A tyrosine on a loop between helices marked one end of the site on the target, a ferritin-like domain-containing protein from unclassified Candidatus Bathyarchaeota. From there, a 78-residue minibinder laid two helices along a mixed hydrophobic and charged surface. All structures and shifts in binding were computed, and none was checked by experiment.

Target sequence: MPVAERLEMLSELEEKYAVELEREYRGYGNELVRELISSVMIDSKKHAGLYKAAAMIAKGKSLAITEEEYMVLEKNLELHIEKEKEMLEAVTQLMDEVEDKRIKKLLTIIYEDELMHHPFMTSFLELVLKRETITEQDIWDMLFRDLPTHGHVADPYVGKDYGP

Starting binder: SEEEDNGPDEGLSPEELRERQQRRAMRFSIRNRMKNLAILMEILRDLDREAGGKFEDAKRATRLLQRIYDRFEAVLKQ

Computed backbone of the complex, before any changes:
């Protein structure tokens, strides 16, 4: 099966889950339970969008980006990377302060998700700054950077320190 | 299949190797989704135990997340 068709299938699956979760959301009386379900629903919507974008790129859609669009994208990526860094620092501090195991588990989900996204955003910013053509492989690397590859310089888990 | 993708790389074209890596990446993404669902289900079960087994919303939410988890697991086995 071509990779674009597999990406479309995953996008449709995640969208189906988002719809199901949204439908179920309103049936919960307890607010904490509603927020937990909402977090899964939002995550499904995010992944559905990412898989769809990747599928469009795999089908050979041109990324004809104007200089003005590059400038906007560059600024937005820089802001997003800075906000991710601020969030990682805040989550790390909260994890050290909190004693409740359930809250630590929730913070771990957030922490690991931000760690997975940070090198994606950094690598994407590098491509944008160079005004280079964004290839299918570049998008794959951005979406799925945690492949078992050895010695990858951009891997946030291998050589990055976040602290002072 | 995952077993086929973990076989030797000899004889594969560069395109075939990229596709193998892409399939591995998709499986990794699905497993990460499943891991986060499992963590949320653990939290919901713990909340129900704390409430003496009477937290019906937590039980219902756990069953919903379990269905989604099982569907992801089925995708991995294809």

Each variant was compared with its parent, the best design up to that point. The first, Q22N with R60Y, was predicted to diminish binding. The shorter N22 hydrogen-bonded to target W140 but no longer reached target V3. Binder R60 had formed a salt bridge with target E24, hydrogen-bonded to the target G27 backbone and rested against the loop tyrosine, target Y28. Its replacement only grazed that ring. Either edit could have been responsible.

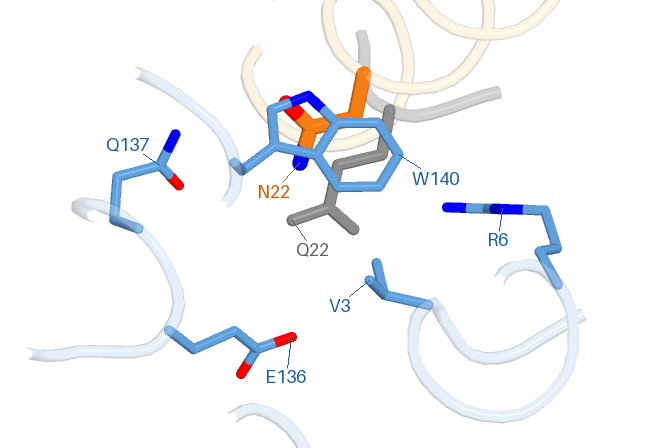
Q22N near target V3, E136 and W140, with the old side chain gray, the new one orange and target residues blue. Throughout, dashed lines are the polar contacts of just the one model drawn; the description keeps to bonds found in a majority of the models.

R60I alone diminished predicted binding. Isoleucine stayed against target Y28 but could not bond to target E24 or G27, suggesting that nonpolar contact was no substitute for arginine's charged tip.

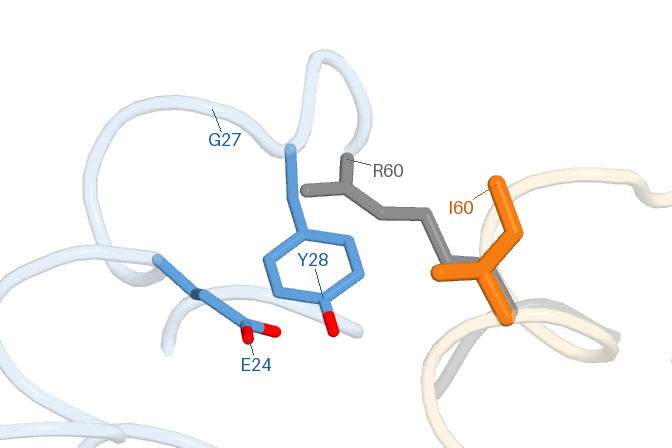
R60I beside target E24, G27 and Y28.

Q21L left predicted binding essentially unchanged. Neither side chain touched the target steadily, which probably explained the indifference, and the edit was not kept.

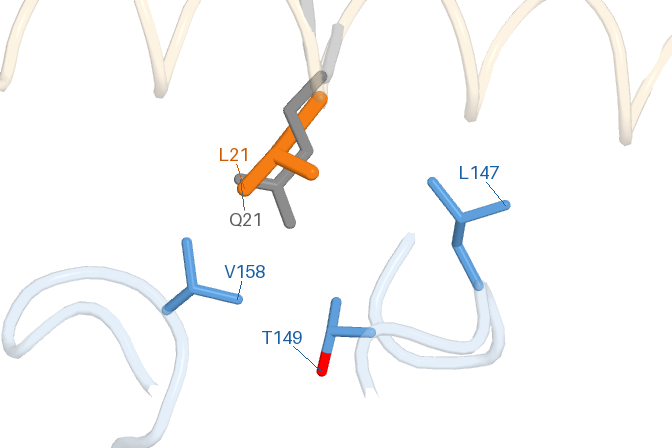
Q21L with target L147, T149 and V158.

Pairing R33A with F72D was predicted to diminish binding. Alanine gave up the salt bridges from binder R33 to target E14 and D43, along with a hydrogen bond to target S44. Binder F72 had covered target L13, E14 and Y17; aspartate hydrogen-bonded to that tyrosine but put a negative charge beside the glutamate. Both edits were plausibly costly.

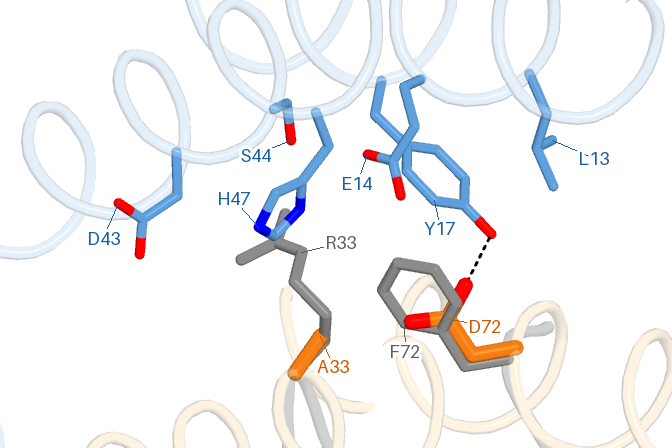
R33A and F72D among target L13, E14, Y17, D43, S44 and H47.

With Q22I and K35R, computed binding held about level, and the starting design remained the parent. Binder I22 still met target V3 and W140, while binder R35 preserved the salt bridge to target E112.

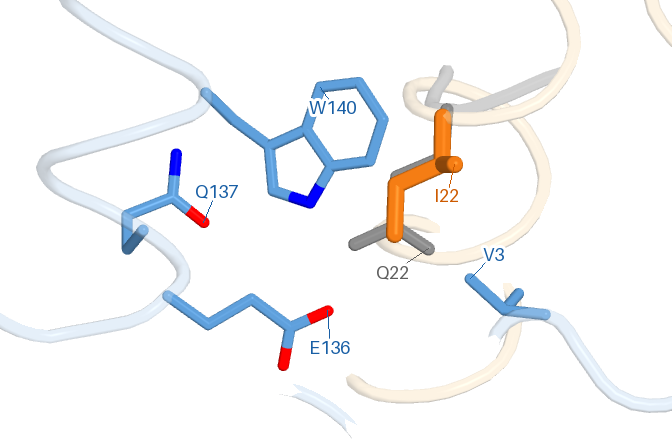
Q22I near target V3, E136 and W140.

The variant carrying R33Y and I68M was predicted to boost binding and became the parent. Binder Y33 lost arginine's salt bridges but lay against target E14, V40, D43 and H47, hydrogen-bonding to target S44 and the V40 backbone. The flexible binder M68 retained target Y17 and L21 and also reached V40. A closer fit may have outweighed the lost charge pairing, although neither edit was tested alone.

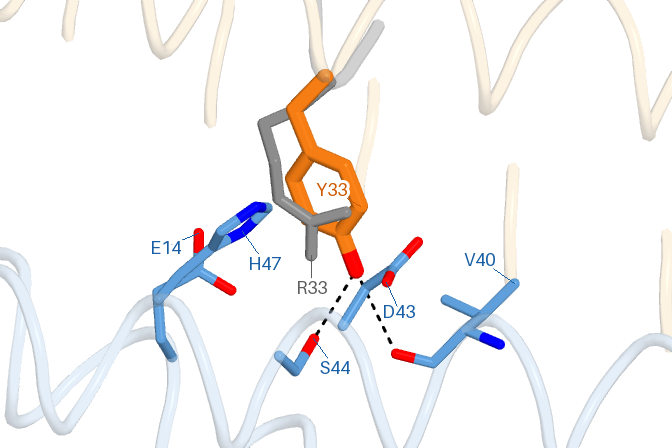
R33Y among target E14, V40, D43, S44 and H47.

L64N diminished modelled binding. The leucine had spanned target E20, L21 and E24, whereas asparagine offered just a hydrogen bond to target Y28, which in turn lost its bond to the backbone of binder A61. Glutamates have nonpolar stems, and together with the target leucine these apparently favored a hydrophobic partner.

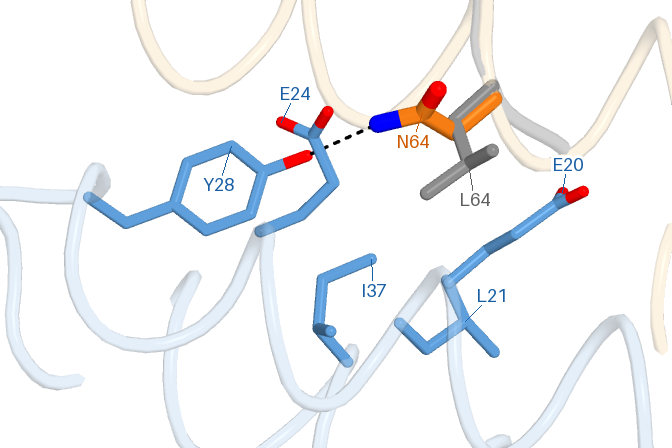
L64N near target E20, L21, E24 and Y28.

Together, M26I and N36F boosted predicted binding, and both were carried forward. Binder I26 kept methionine's contacts with target R6 and L7 and exchanged target V3 for W140. Where binder N36 had only brushed target I109, phenylalanine settled against target I110. Binder F28 also met target F144, and binder R27 no longer sat near the like charge of target R6. Better hydrophobic coverage was a likely reason.

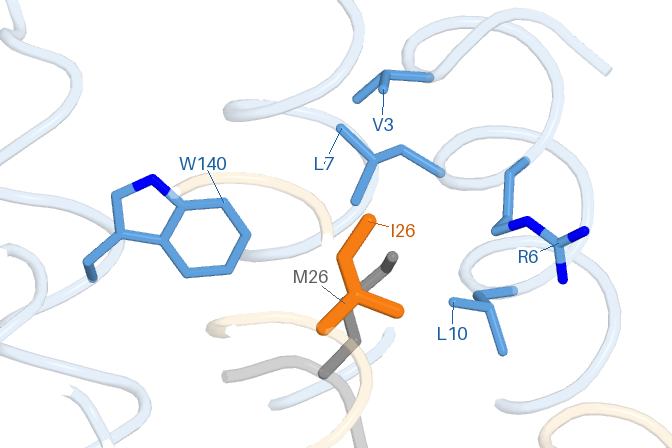
M26I among target V3, R6, L7, L10 and W140.

I30S with R60K was predicted to diminish binding sharply. Serine traded a hydrophobic contact with target L10 for a hydrogen bond to target Y51. Lysine touched target Y28 and bonded to the G27 backbone but, despite its charge, lacked the salt bridge to target E24. The whole binder shifted, losing the contacts of its I26 with target W140 and its F28 with target F144, so the damage seemed to extend beyond the edited sites.

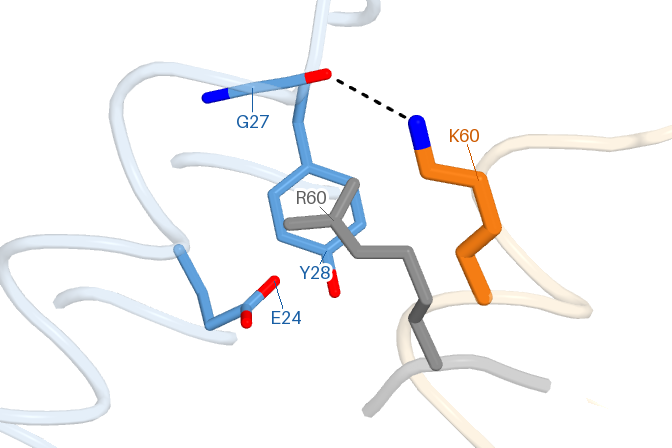
R60K beside target E24, G27 and Y28.

I26R plus F55L also greatly diminished predicted binding. Binder R26 lay along target R6, L7 and L10, bringing positive charges together in otherwise oily surroundings. In the binder's loop, L55 kept target N30 but lost target V33. Repulsion and the smaller loop side chain may both have contributed.

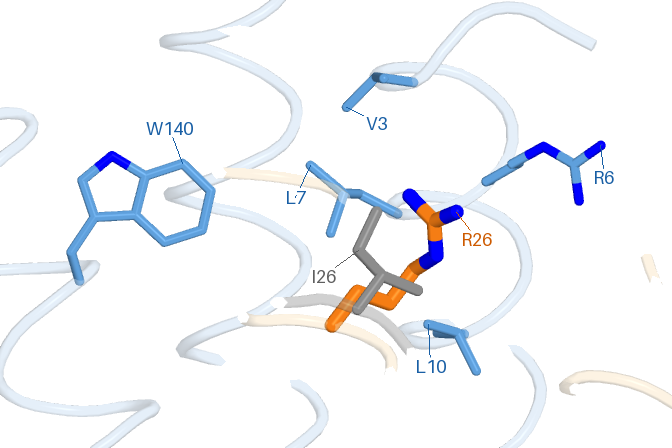
I26R among target R6, L7, L10 and W140.

L47R was predicted to boost binding and joined the parent. Leucine had touched target I103, while arginine reached target L94 without forming a salt bridge. Elsewhere, binder S29 and N32 gained hydrogen bonds to the backbone of target L143 and R145, respectively, binder I43 lost target L106, and binder D46 replaced E50 as the like charge near target D100. The new bonds may have helped, but the local contacts did not clearly explain the gain.

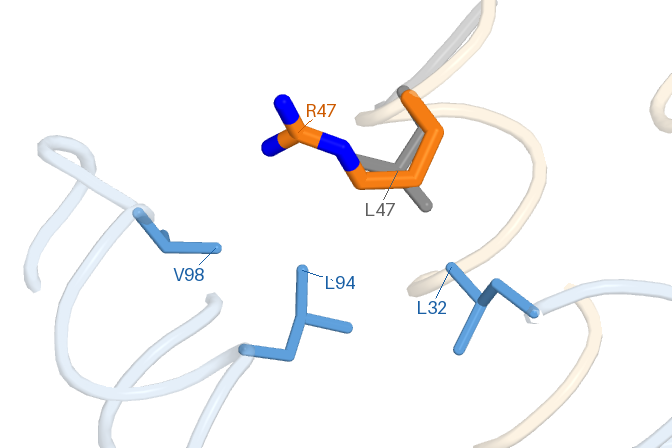
L47R near target L32, L94 and V98, with the old binder laid onto the new pose.

R67K and Q78R made no appreciable difference to predicted binding and were set aside. Lysine maintained the salt bridge to target E20, and the binder's terminal residue only skimmed target R6 in either form.

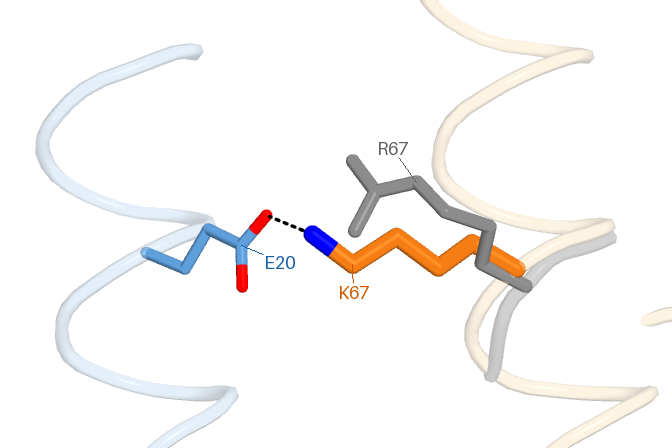
R67K beside target E20.

The reversion I26M was predicted to diminish binding. Methionine kept target R6 and L7 but contacted target L10 instead of W140. Binder F36 also lost target R145, and binder V75 lost target M9. This variant isolated one edit of the earlier pair and suggested that the branched isoleucine fitted better here.

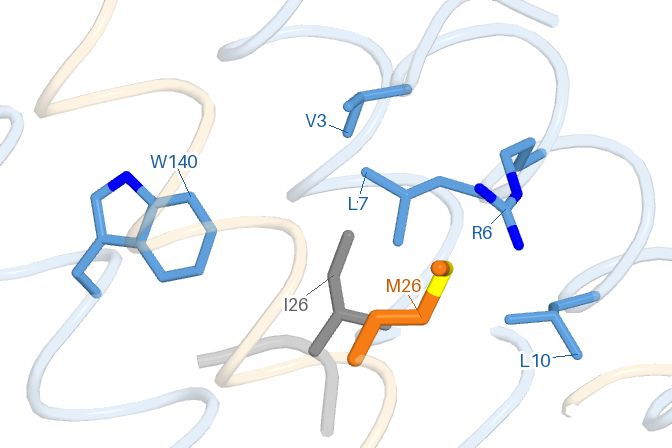
I26M among target R6, L7, L10 and W140.

Combining L44E with R60Q diminished predicted binding severely. The variant could not be placed reliably on the target, so its contacts were unknown. In the parent, binder L44 had rested on target L36 and binder R60 had paired with target E24. Adding charge at the first contact and removing it at the second could each have hurt.

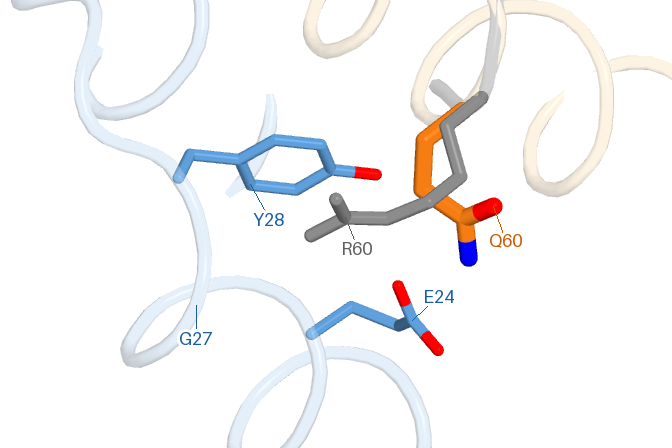
R60Q near target E24, G27 and Y28, with the variant laid onto the parent's pose.

For A25L with L44Y, the predicted loss of binding was again large, and no trustworthy arrangement of the complex emerged. Binder A25 had sat against target W140 and F144, and binder L44 against target L36. Both replacements were bulkier and may have crowded the interface, though their effects could not be separated.

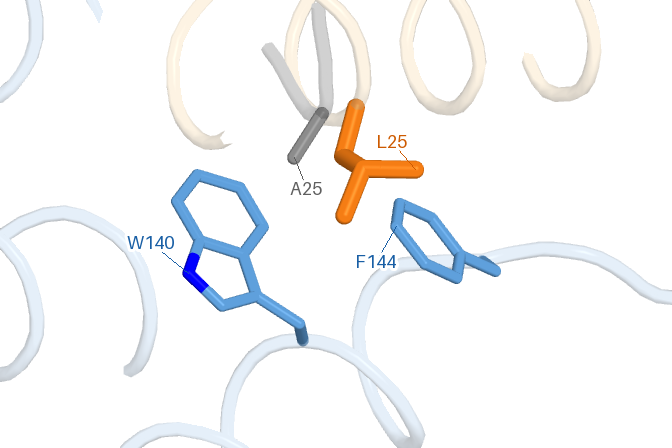
A25L near target W140 and F144, with the variant laid onto the parent's pose.

The best design overall carried M26I, R33Y, N36F, L47R and I68M, and was predicted to bind far better than the start, with a confidently modelled interface.

Final binder: SEEEDNGPDEGLSPEELRERQQRRAIRFSIRNYMKFLAILMEILRDRDREAGGKFEDAKRATRLLQRMYDRFEAVLKQ

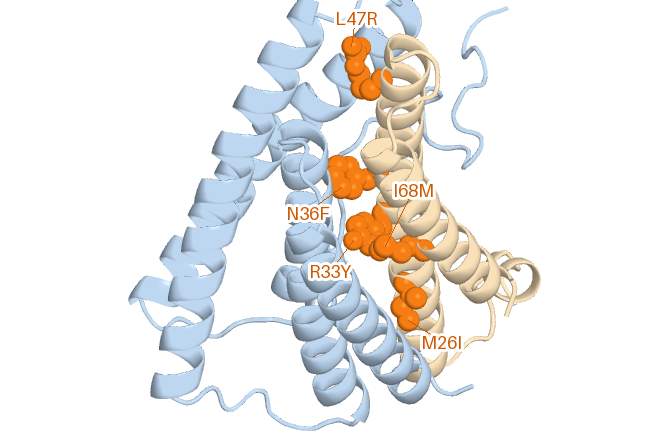
The final complex, with the target pale blue, the binder pale orange and side chains that differ from the start as orange spheres.

The predictions favored a largely hydrophobic binder face with well-placed polar groups. On one helix, this meant a branched I26 beside target L7 and W140, and arginine rather than leucine at position 47. Aromatic Y33 near target S44 and H47, F36 against target I110, and M68 on the other helix near target V40 were favored too, each as part of a pair of edits. Around target E24 and Y28, the preferred binder residues were the salt-bridging R60 and the nonpolar L64.

The predictions argued against isoleucine at binder position 60, asparagine at 64 and methionine at 26; indeed, every variant that replaced R60 fared worse. More tentatively, since the evidence came from paired edits, they favored keeping binder A25 small and I30, L44, F55 and F72 hydrophobic and of their existing size, and avoiding like charges beside target R6 and E14.